# Fitting a nanobody to the helices of a PIN domain

The site on this PIN domain-containing protein from Rickettsiales poses a mixed chemical problem. Leucines, valine and methionine offer a greasy surface to bury, but they lie among aspartates, glutamates and a lysine, which need water or a polar partner. A binder has to cover the one without stranding the other.

The target sequence is: MMEDNKNIILDASALIALLGDEKGCEVVEDLLPYAIMSSVNIAEVARFLVSASAMEIDKIQEVIDHLVPSTVPFDNKYAYITANMLSQTKALGLSLGDRACLALAIITGYPVYTADKIWEKLEIENLKVHLIR

The starting design is a 114-residue nanobody (VHH): QVQLVETGGGLVQPGGSLRLSCTASGFKVEGKWLTWYRQAPGKQRELVAVIVGKKDTTNYTDSVRGRFTISRDNTKNMVYLQMNSLKPEDTAVYYCNVGESDSWGQGTQVTVSS

Predicted complex (target, then binder):
């Protein structure tokens, strides 16, 4: 999308912080109109909500679809870019979902916002990481 | 105990207005993720409006955008749905809900008919 000066990537922890009224949620709230999320991270948020509350999946989808303006499907090309993140992230214990989020940030060039402080330790060229709290 | 009680429904002519209220107890509405849903006879429940965050970020399903407004009064611990320019298609039982709760109130009936 070519509204490029404001677009940002959210990881799952950032969206969960907003939905749960956690510390840093107001940062996410301000960014939400510009938010882009990987479908892998959407799956993580949905799984979290299913586990926490036994919400029906279609109700979860409806809410997320109304809050997050843009999602990116996890296709084969994206999958291999994500796999290529392993060596740079393995020592930090990041998940597949975390690497998918980071790969999306690399693909797009947009900054990524997260609640996970370990992401500050990432030393990846052309990656801009911001903590929400 | 978390409870949400919907009021303010009624019979109204097309083009009319209603304000629905949702009274919350057992938690504070400020900053919370709250949603209005509606369910017409024979149809599945659908999202109408959502409010989230301390700055009251809102969004709406397309069929009500520009006609309905979700808001809250943190002092009274209430959430509202202002419904303007009502259409027969808006006829439904309206429910409010908080976060990931699967606890539903009775709802409030809105009927838009000549």
């Amino acid at each position: 999308m070519m509204e490029d000066n404001k677009n940002i990537i959210l990881d799952a922890s950032a969206l969960i912080a907003l939905l749960g009224d956690e510390k840093g949620c107001e940062v996410v709230e301000d960014l939400l109109p510009y938010a882009i999320m990987s479908s892998v991270n959407i799956a993580e948020v949905a799984r979290f909500l299913v586990s926490a509350s036994a919400m029906e999946i279609d109700k979860i989808q409806e809410v997320i679809d109304h809050l997050v303006p843009s999602t990116v499907p996890f296709d084969n090309k994206y999958a291999y870019i994500t796999a290529n993140m392993l060596s740079q992230t393995k020592a930090l214990g990041l998940s597949l979902g975390d690497r998918a989020c980071l790969a999306l940030a690399i693909i797009t060039g947009y900054p990524v916002y997260t609640a996970d402080k370990i992401w500050e330790k990432l030393e990846i060229e052309n990656l801009k990481v911001h903590l929400i709290r | 105990q978390v409870q949400l009680v919907e009021t303010g429904g009624g019979l109204v002519q097309p083009g009319g207005s209603l304000r629905l209220s949702c009274t919350a107890s057992g938690f504070k509405v400020e900053g919370k993720w709250l949603t209005w849903y509606r369910q017409a006879p024979g149809k599945q429940r659908e999202l109408v409006a959502v409010i989230v965050g301390k700055k009251d970020t809102t969004n709406y399903t397309d069929s009500v955008r520009g006609r309905f407004t979700i808001s809250r009064d943190n002092t009274k611990n209430m959430v509202y749905l202002q419904m303007n320019s009502l259409k027969p298609e808006d006829t439904a039982v309206y429910y409010c809900n908080v976060g990931e709760s699967d606890s539903w109130g009775q709802g409030t009936q809105v009927t838009v008919s000549s």

Numbering runs sequentially along each chain, without an antibody scheme. All structures and effects here come from a prediction model, and real binding may differ.

At the outset, the binder's CDR2 faces the target's acidic D21, E29 and D30. Binder W33 lies against target L19, L49, M55 and V63, while the framework leans on target K59, E62 and H66. Each variant is compared with the parent sequence, the best design up to that point.

## CDR3 and the hydrophobic patch

N97T+E100F, both in CDR3, is predicted to be beneficial. The glutamate lay against target S53 and M55, with a backbone hydrogen bond to S53; the phenylalanine reaches L19, G20, F48 and L49. Position 97 gives up only a glancing contact with target K59. An aromatic ring plausibly suits this surface better than a carboxylate, although the pair does not separate the two effects. Both changes enter the parent sequence.

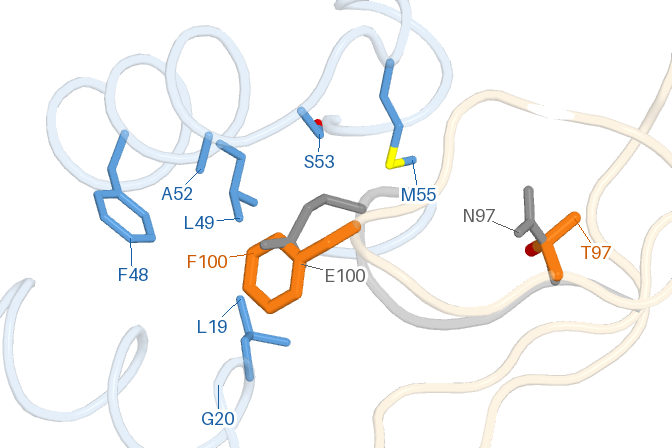
N97T+E100F, with old side chains in gray, new ones in orange and target residues, including L19, F48 and L49, in blue. Only one of the repeated predictions is pictured each time, with dashes for its possible hydrogen bonds; some don't hold up in repeat predictions, and the text doesn't count them.

## CDR1, CDR2 and the acidic rim

G31S+G53P is a much poorer predicted binder. The CDR1 glycine only brushed target D21, and the CDR2 glycine L18 and E29, yet the model can no longer place the nanobody reliably. Either change could disturb a loop that needs glycine's conformational freedom.

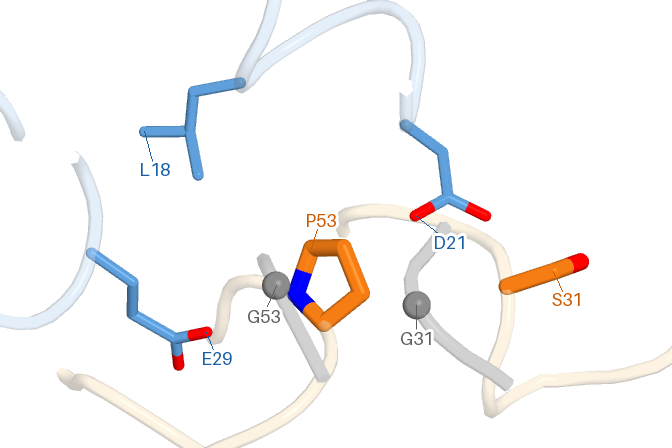
G31S+G53P with target L18, D21 and E29.

G53N alone is also predicted to be strongly deleterious, again without a dependable binding mode. Losing this glycine is therefore enough. I infer that the space beside target L18 and E29 is too tight for a side chain, or that the turn needs backbone angles that favor glycine.

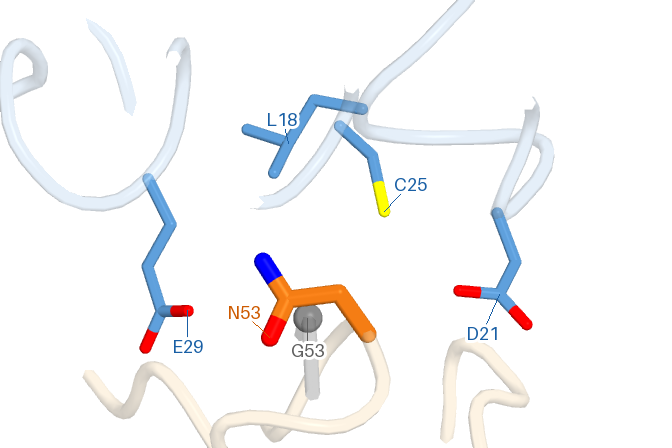
G53N with target L18, D21, C25 and E29.

K54R, next door, gives a better predicted binder and is carried forward. Arginine keeps the lysine's salt bridge to target D21, its contact with E26 and the backbone hydrogen bond to E29. The broad guanidinium group may engage this acidic rim more effectively, but the unchanged contacts do not establish why.

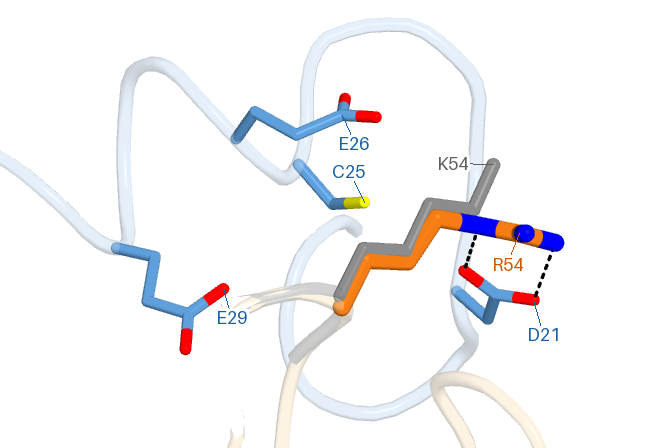
K54R with target D21, C25, E26 and E29.

K55G is predicted to be deleterious. The backbone still bonds to target E29, but the lysine's salt bridge to D30 and its packing along E29 and D30 disappear. An unfavorable approach between binder R45 and target K59 also goes, apparently without making up the loss.

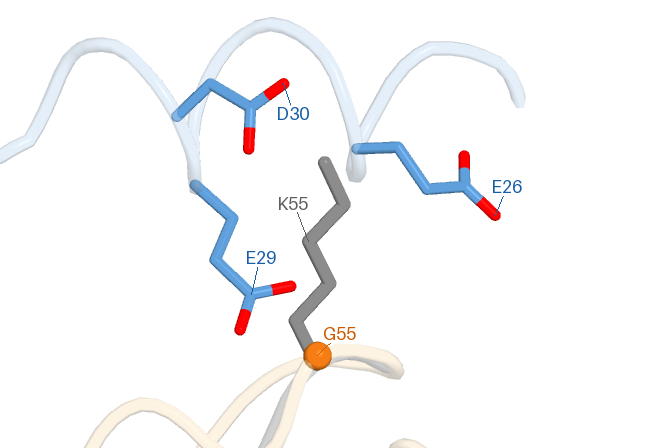
K55G with target E26, E29 and D30.

With G53H+R54E, the prediction is for a far poorer binder, with no trustworthy placement. Glutamate puts a negative charge where arginine paired with target D21, which should be repulsive. However, replacing G53 can be this damaging by itself, so the cost of the charge reversal is unknown.

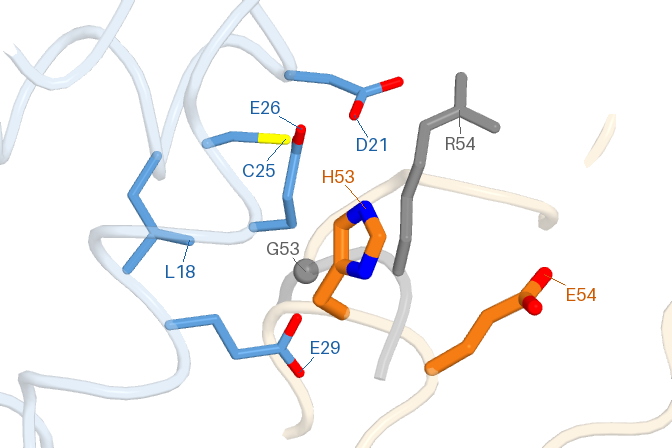
G53H+R54E with target L18, D21, E26 and E29.

## Around target L19 and L49

G31Y+F100L yields a poorer predicted binder. The tyrosine rests against target D21, and binder R54 gains a salt bridge to E26. But leucine merely skims target F48, L49, A52 and S53, where phenylalanine sat firmly against L19, G20, F48 and L49. Binder V52 also leaves target L67. Leucine may be too small to fill the patch, though the tyrosine could share the blame.

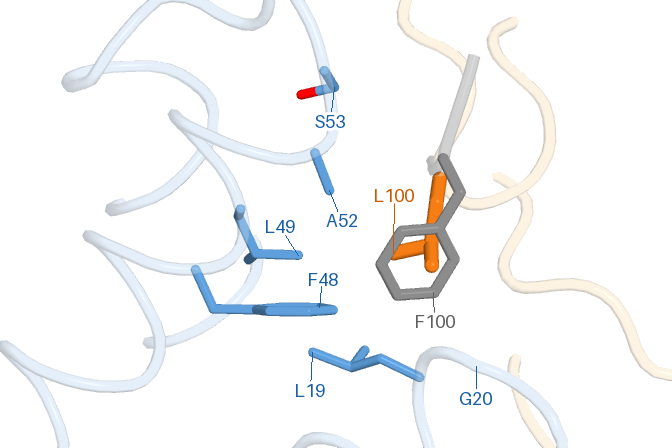
F100L with target L19, G20, F48 and L49.

The CDR3 change G99R is predicted to be deleterious. Glycine grazed target S53 and M55; arginine reaches L49, while the neighboring binder F100 loses L19 and G20. The long side chain seems to compete with the ring for the same hydrophobic surface.

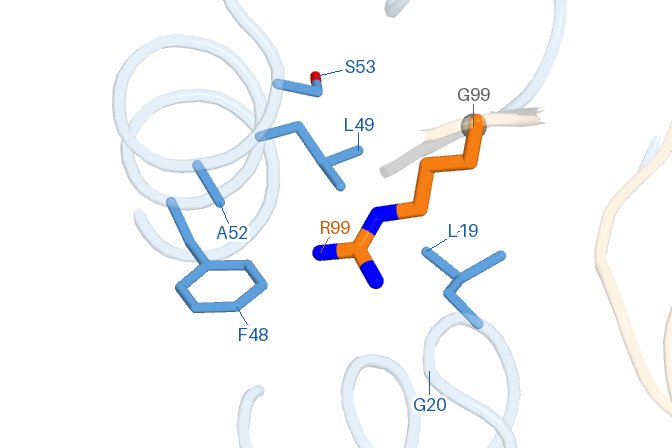
G99R with target L19, G20, F48 and L49.

W33V, in CDR1, is predicted to be beneficial and joins the parent sequence. Valine keeps the tryptophan's contacts with target L19 and V63 but relinquishes L49 and M55. Binder F100 leaves G20 and now lies among target L19, L49, M55, K59, I60 and V63, with a main-chain hydrogen bond to E56. Binder Y37 gains a hydrogen bond to target E62, and binder R45 no longer crowds target K59. My reading is that removing the bulky indole lets the phenylalanine settle more deeply.

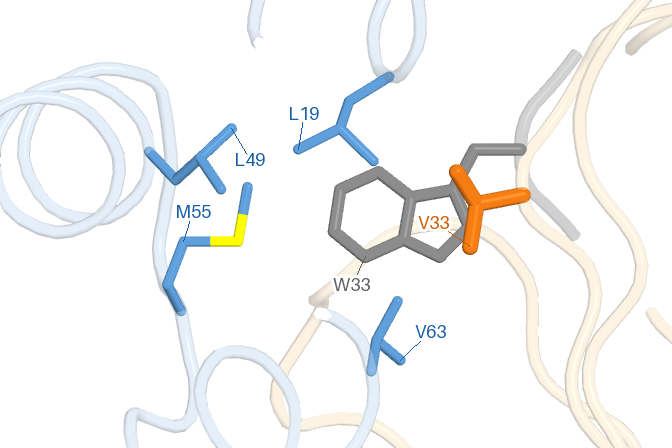
W33V with target L19, L49, M55 and V63.

## The edges of the interface

K55G, now in the V33 background, is again a poorer predicted binder. The bond from the backbone to target E29 survives, but the D30 salt bridge and the packing along E26, E29 and D30 do not. Binder R54 also slips off E26. Agreement across two backgrounds argues that the lysine side chain matters.

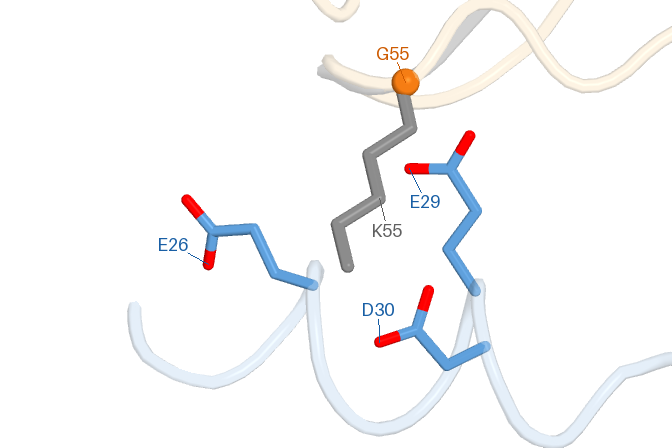
K55G with target E26, E29 and D30.

For G31M+D56E, the predicted effect is deleterious. Methionine finds no lasting partner where glycine brushed target L18 and D21, and the new CDR2 glutamate keeps the aspartate's backbone bond to target E29. Binder R54 gains contact with target C25, while binder Y37 loses its bond to E62. These shifts do not clearly implicate either change.

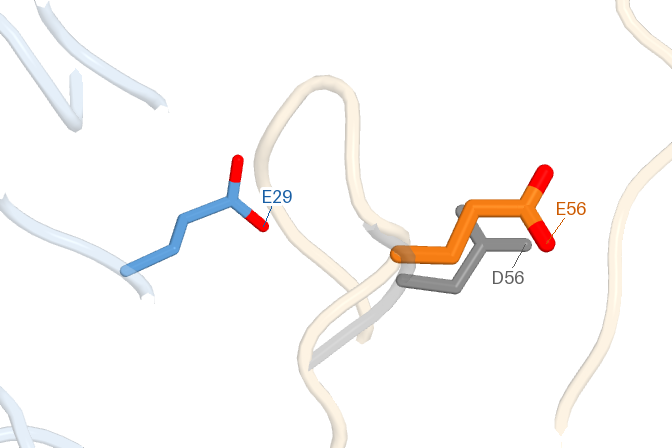
D56E with target E29.

K28P+T97N is predicted to be neutral, so the parent sequence stays. Neither residue at CDR1 position 28 holds the target, and asparagine trades threonine's contact with target K59 for a faint one with M55. Binder Y37 and F100 lose their bonds to target E62 and E56, perhaps offset by new backbone bonds from binder L47 to E62 and F100 to S53. Threonine appears dispensable here.

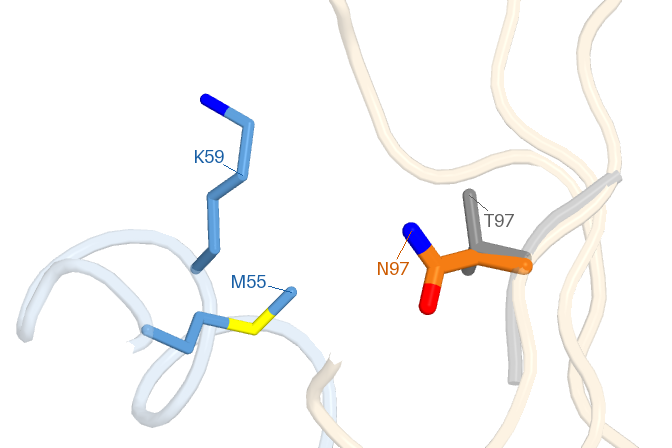
T97N with target M55 and K59.

## CDR3 and the CDR2 turn

F100D is a much poorer predicted binder. The ring's whole hydrophobic seat is vacated, and aspartate hardly reaches even target S53. Nearby, binder D102 loses its hold on target A54 and comes close to the like-charged E56, while binder S103 loses its backbone bond to target K59. This isolated change suggests that the phenylalanine anchors the loop.

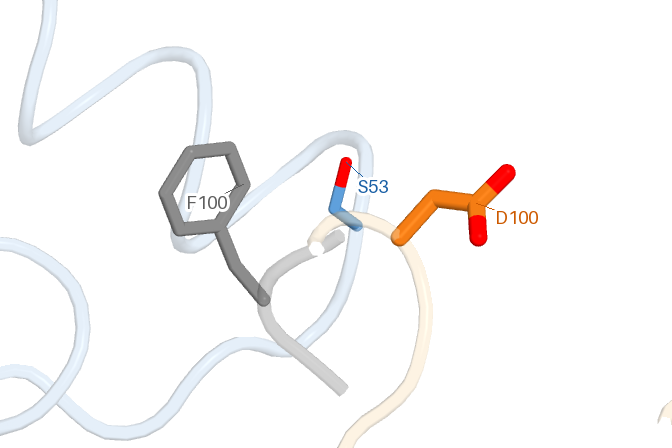
F100D with target S53, the old binder overlaid on the new pose.

S103N is predicted to make little difference and is not kept. Serine's backbone hydrogen bond to target K59 goes, and asparagine makes no persistent contact. Binder Y37, L47 and F100 exchange hydrogen bonds as they did with K28P+T97N, hinting at two arrangements of similar merit.

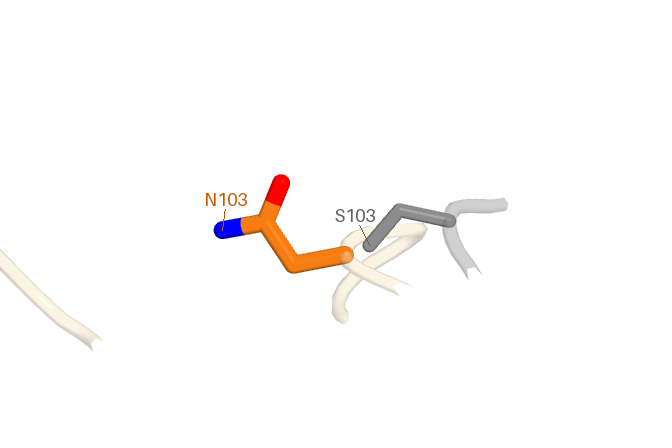
S103N, with no target residue near enough to draw.

T97N+F100E, which restores both starting residues, is predicted to be deleterious. Asparagine hydrogen-bonds to target K59, but glutamate only skirts L19, G20 and S53, abandoning the ring's packing. Binder D102 again approaches target E56. Since T97N was tolerated alongside K28P, the loss of phenylalanine is the likelier cause.

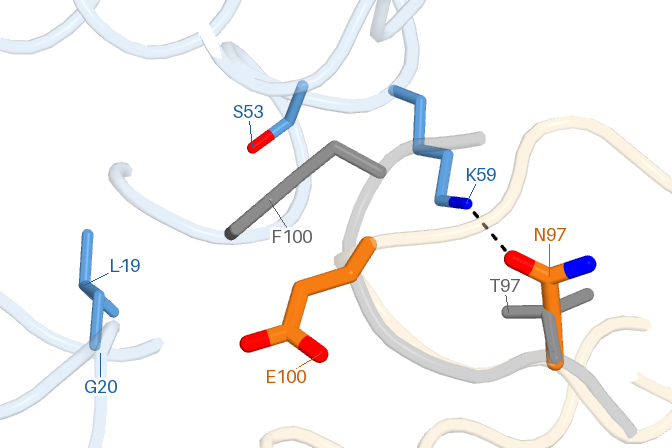
T97N+F100E with target L19, G20, S53 and K59, the old binder overlaid on the new pose.

G53R is predicted to be strongly deleterious. A positive charge might seem suited to nearby target E29, yet the model finds no convincing complex. As with the other replacements of this glycine, crowding or a strained turn is the likely explanation.

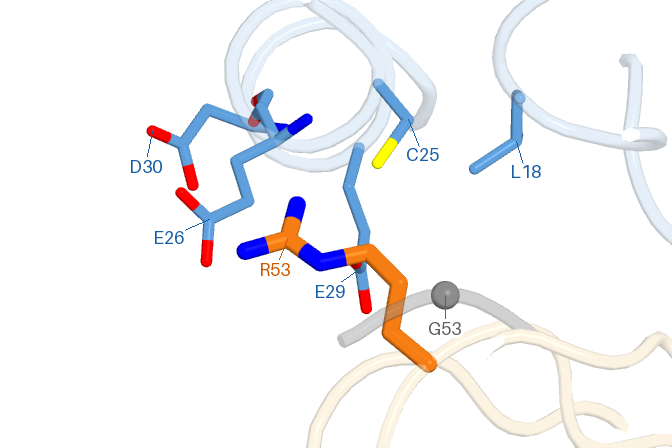
G53R laid onto the earlier design's pose, with target L18, C25, E26, E29 and D30.

The predicted effect of D102R is neutral, and the aspartate stays. Arginine keeps the contacts with target A54 and E56 and adds M55, with a hydrogen bond to the M55 backbone in place of the main-chain bond to A54. Even beside acidic E56, charge seems to matter little here, perhaps because the position remains exposed to water.

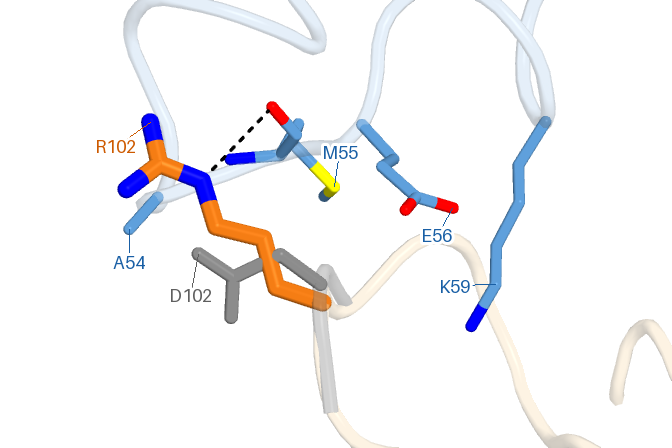
D102R with target A54, M55, E56 and K59.

S103Y is neither a better nor a poorer predicted binder, and is left out. The backbone bond to target K59 persists; binder T97 gains a hydrogen bond to K59, while binder D102 loosens against target A54. The ring finds nothing to cover, consistent with a permissive position.

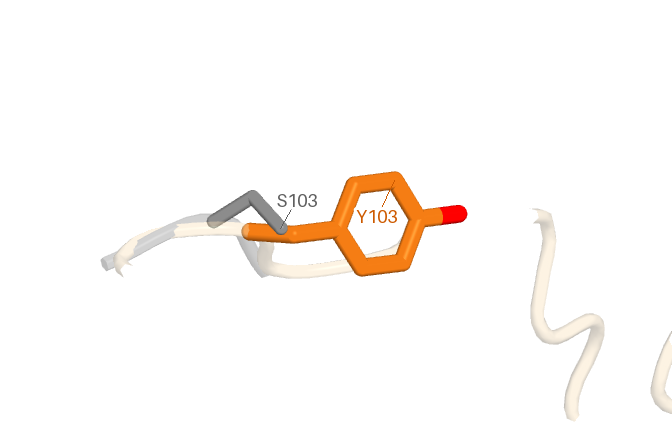
S103Y, with no target residue near enough to draw.

## What this target wants

The best design combines W33V+K54R+N97T+E100F. It is a much better predicted binder than the start, with a confidently modelled interface.

Its sequence is: QVQLVETGGGLVQPGGSLRLSCTASGFKVEGKVLTWYRQAPGKQRELVAVIVGRKDTTNYTDSVRGRFTISRDNTKNMVYLQMNSLKPEDTAVYYCTVGFSDSWGQGTQVTVSS

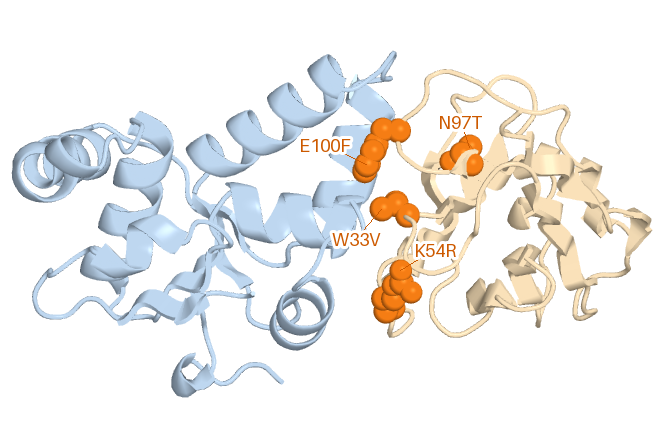
The final complex, with the target pale blue, the binder pale orange and side chains that differ from the start as orange spheres.

The predictions favor a hydrophobic anchor with room to seat itself: phenylalanine at binder position 100, against target L19, L49, M55, I60 and V63, with valine rather than tryptophan beside it at 33. On the acidic rim they favor binder R54 and K55, paired with target D21 and D30, and a CDR2 backbone that bonds to E29, with glycine retained at 53. Binder Y37, L47 and W104 cover the target helix from K59 to H66, though their alternatives are untested.

Binder positions 102 and 103 look tolerant, as probably do 28 and 97. The changes to avoid, by these predictions, are replacing G53, stripping away the K55 side chain, crowding the anchor with arginine at 99, and putting an acid in place of the ring at 100.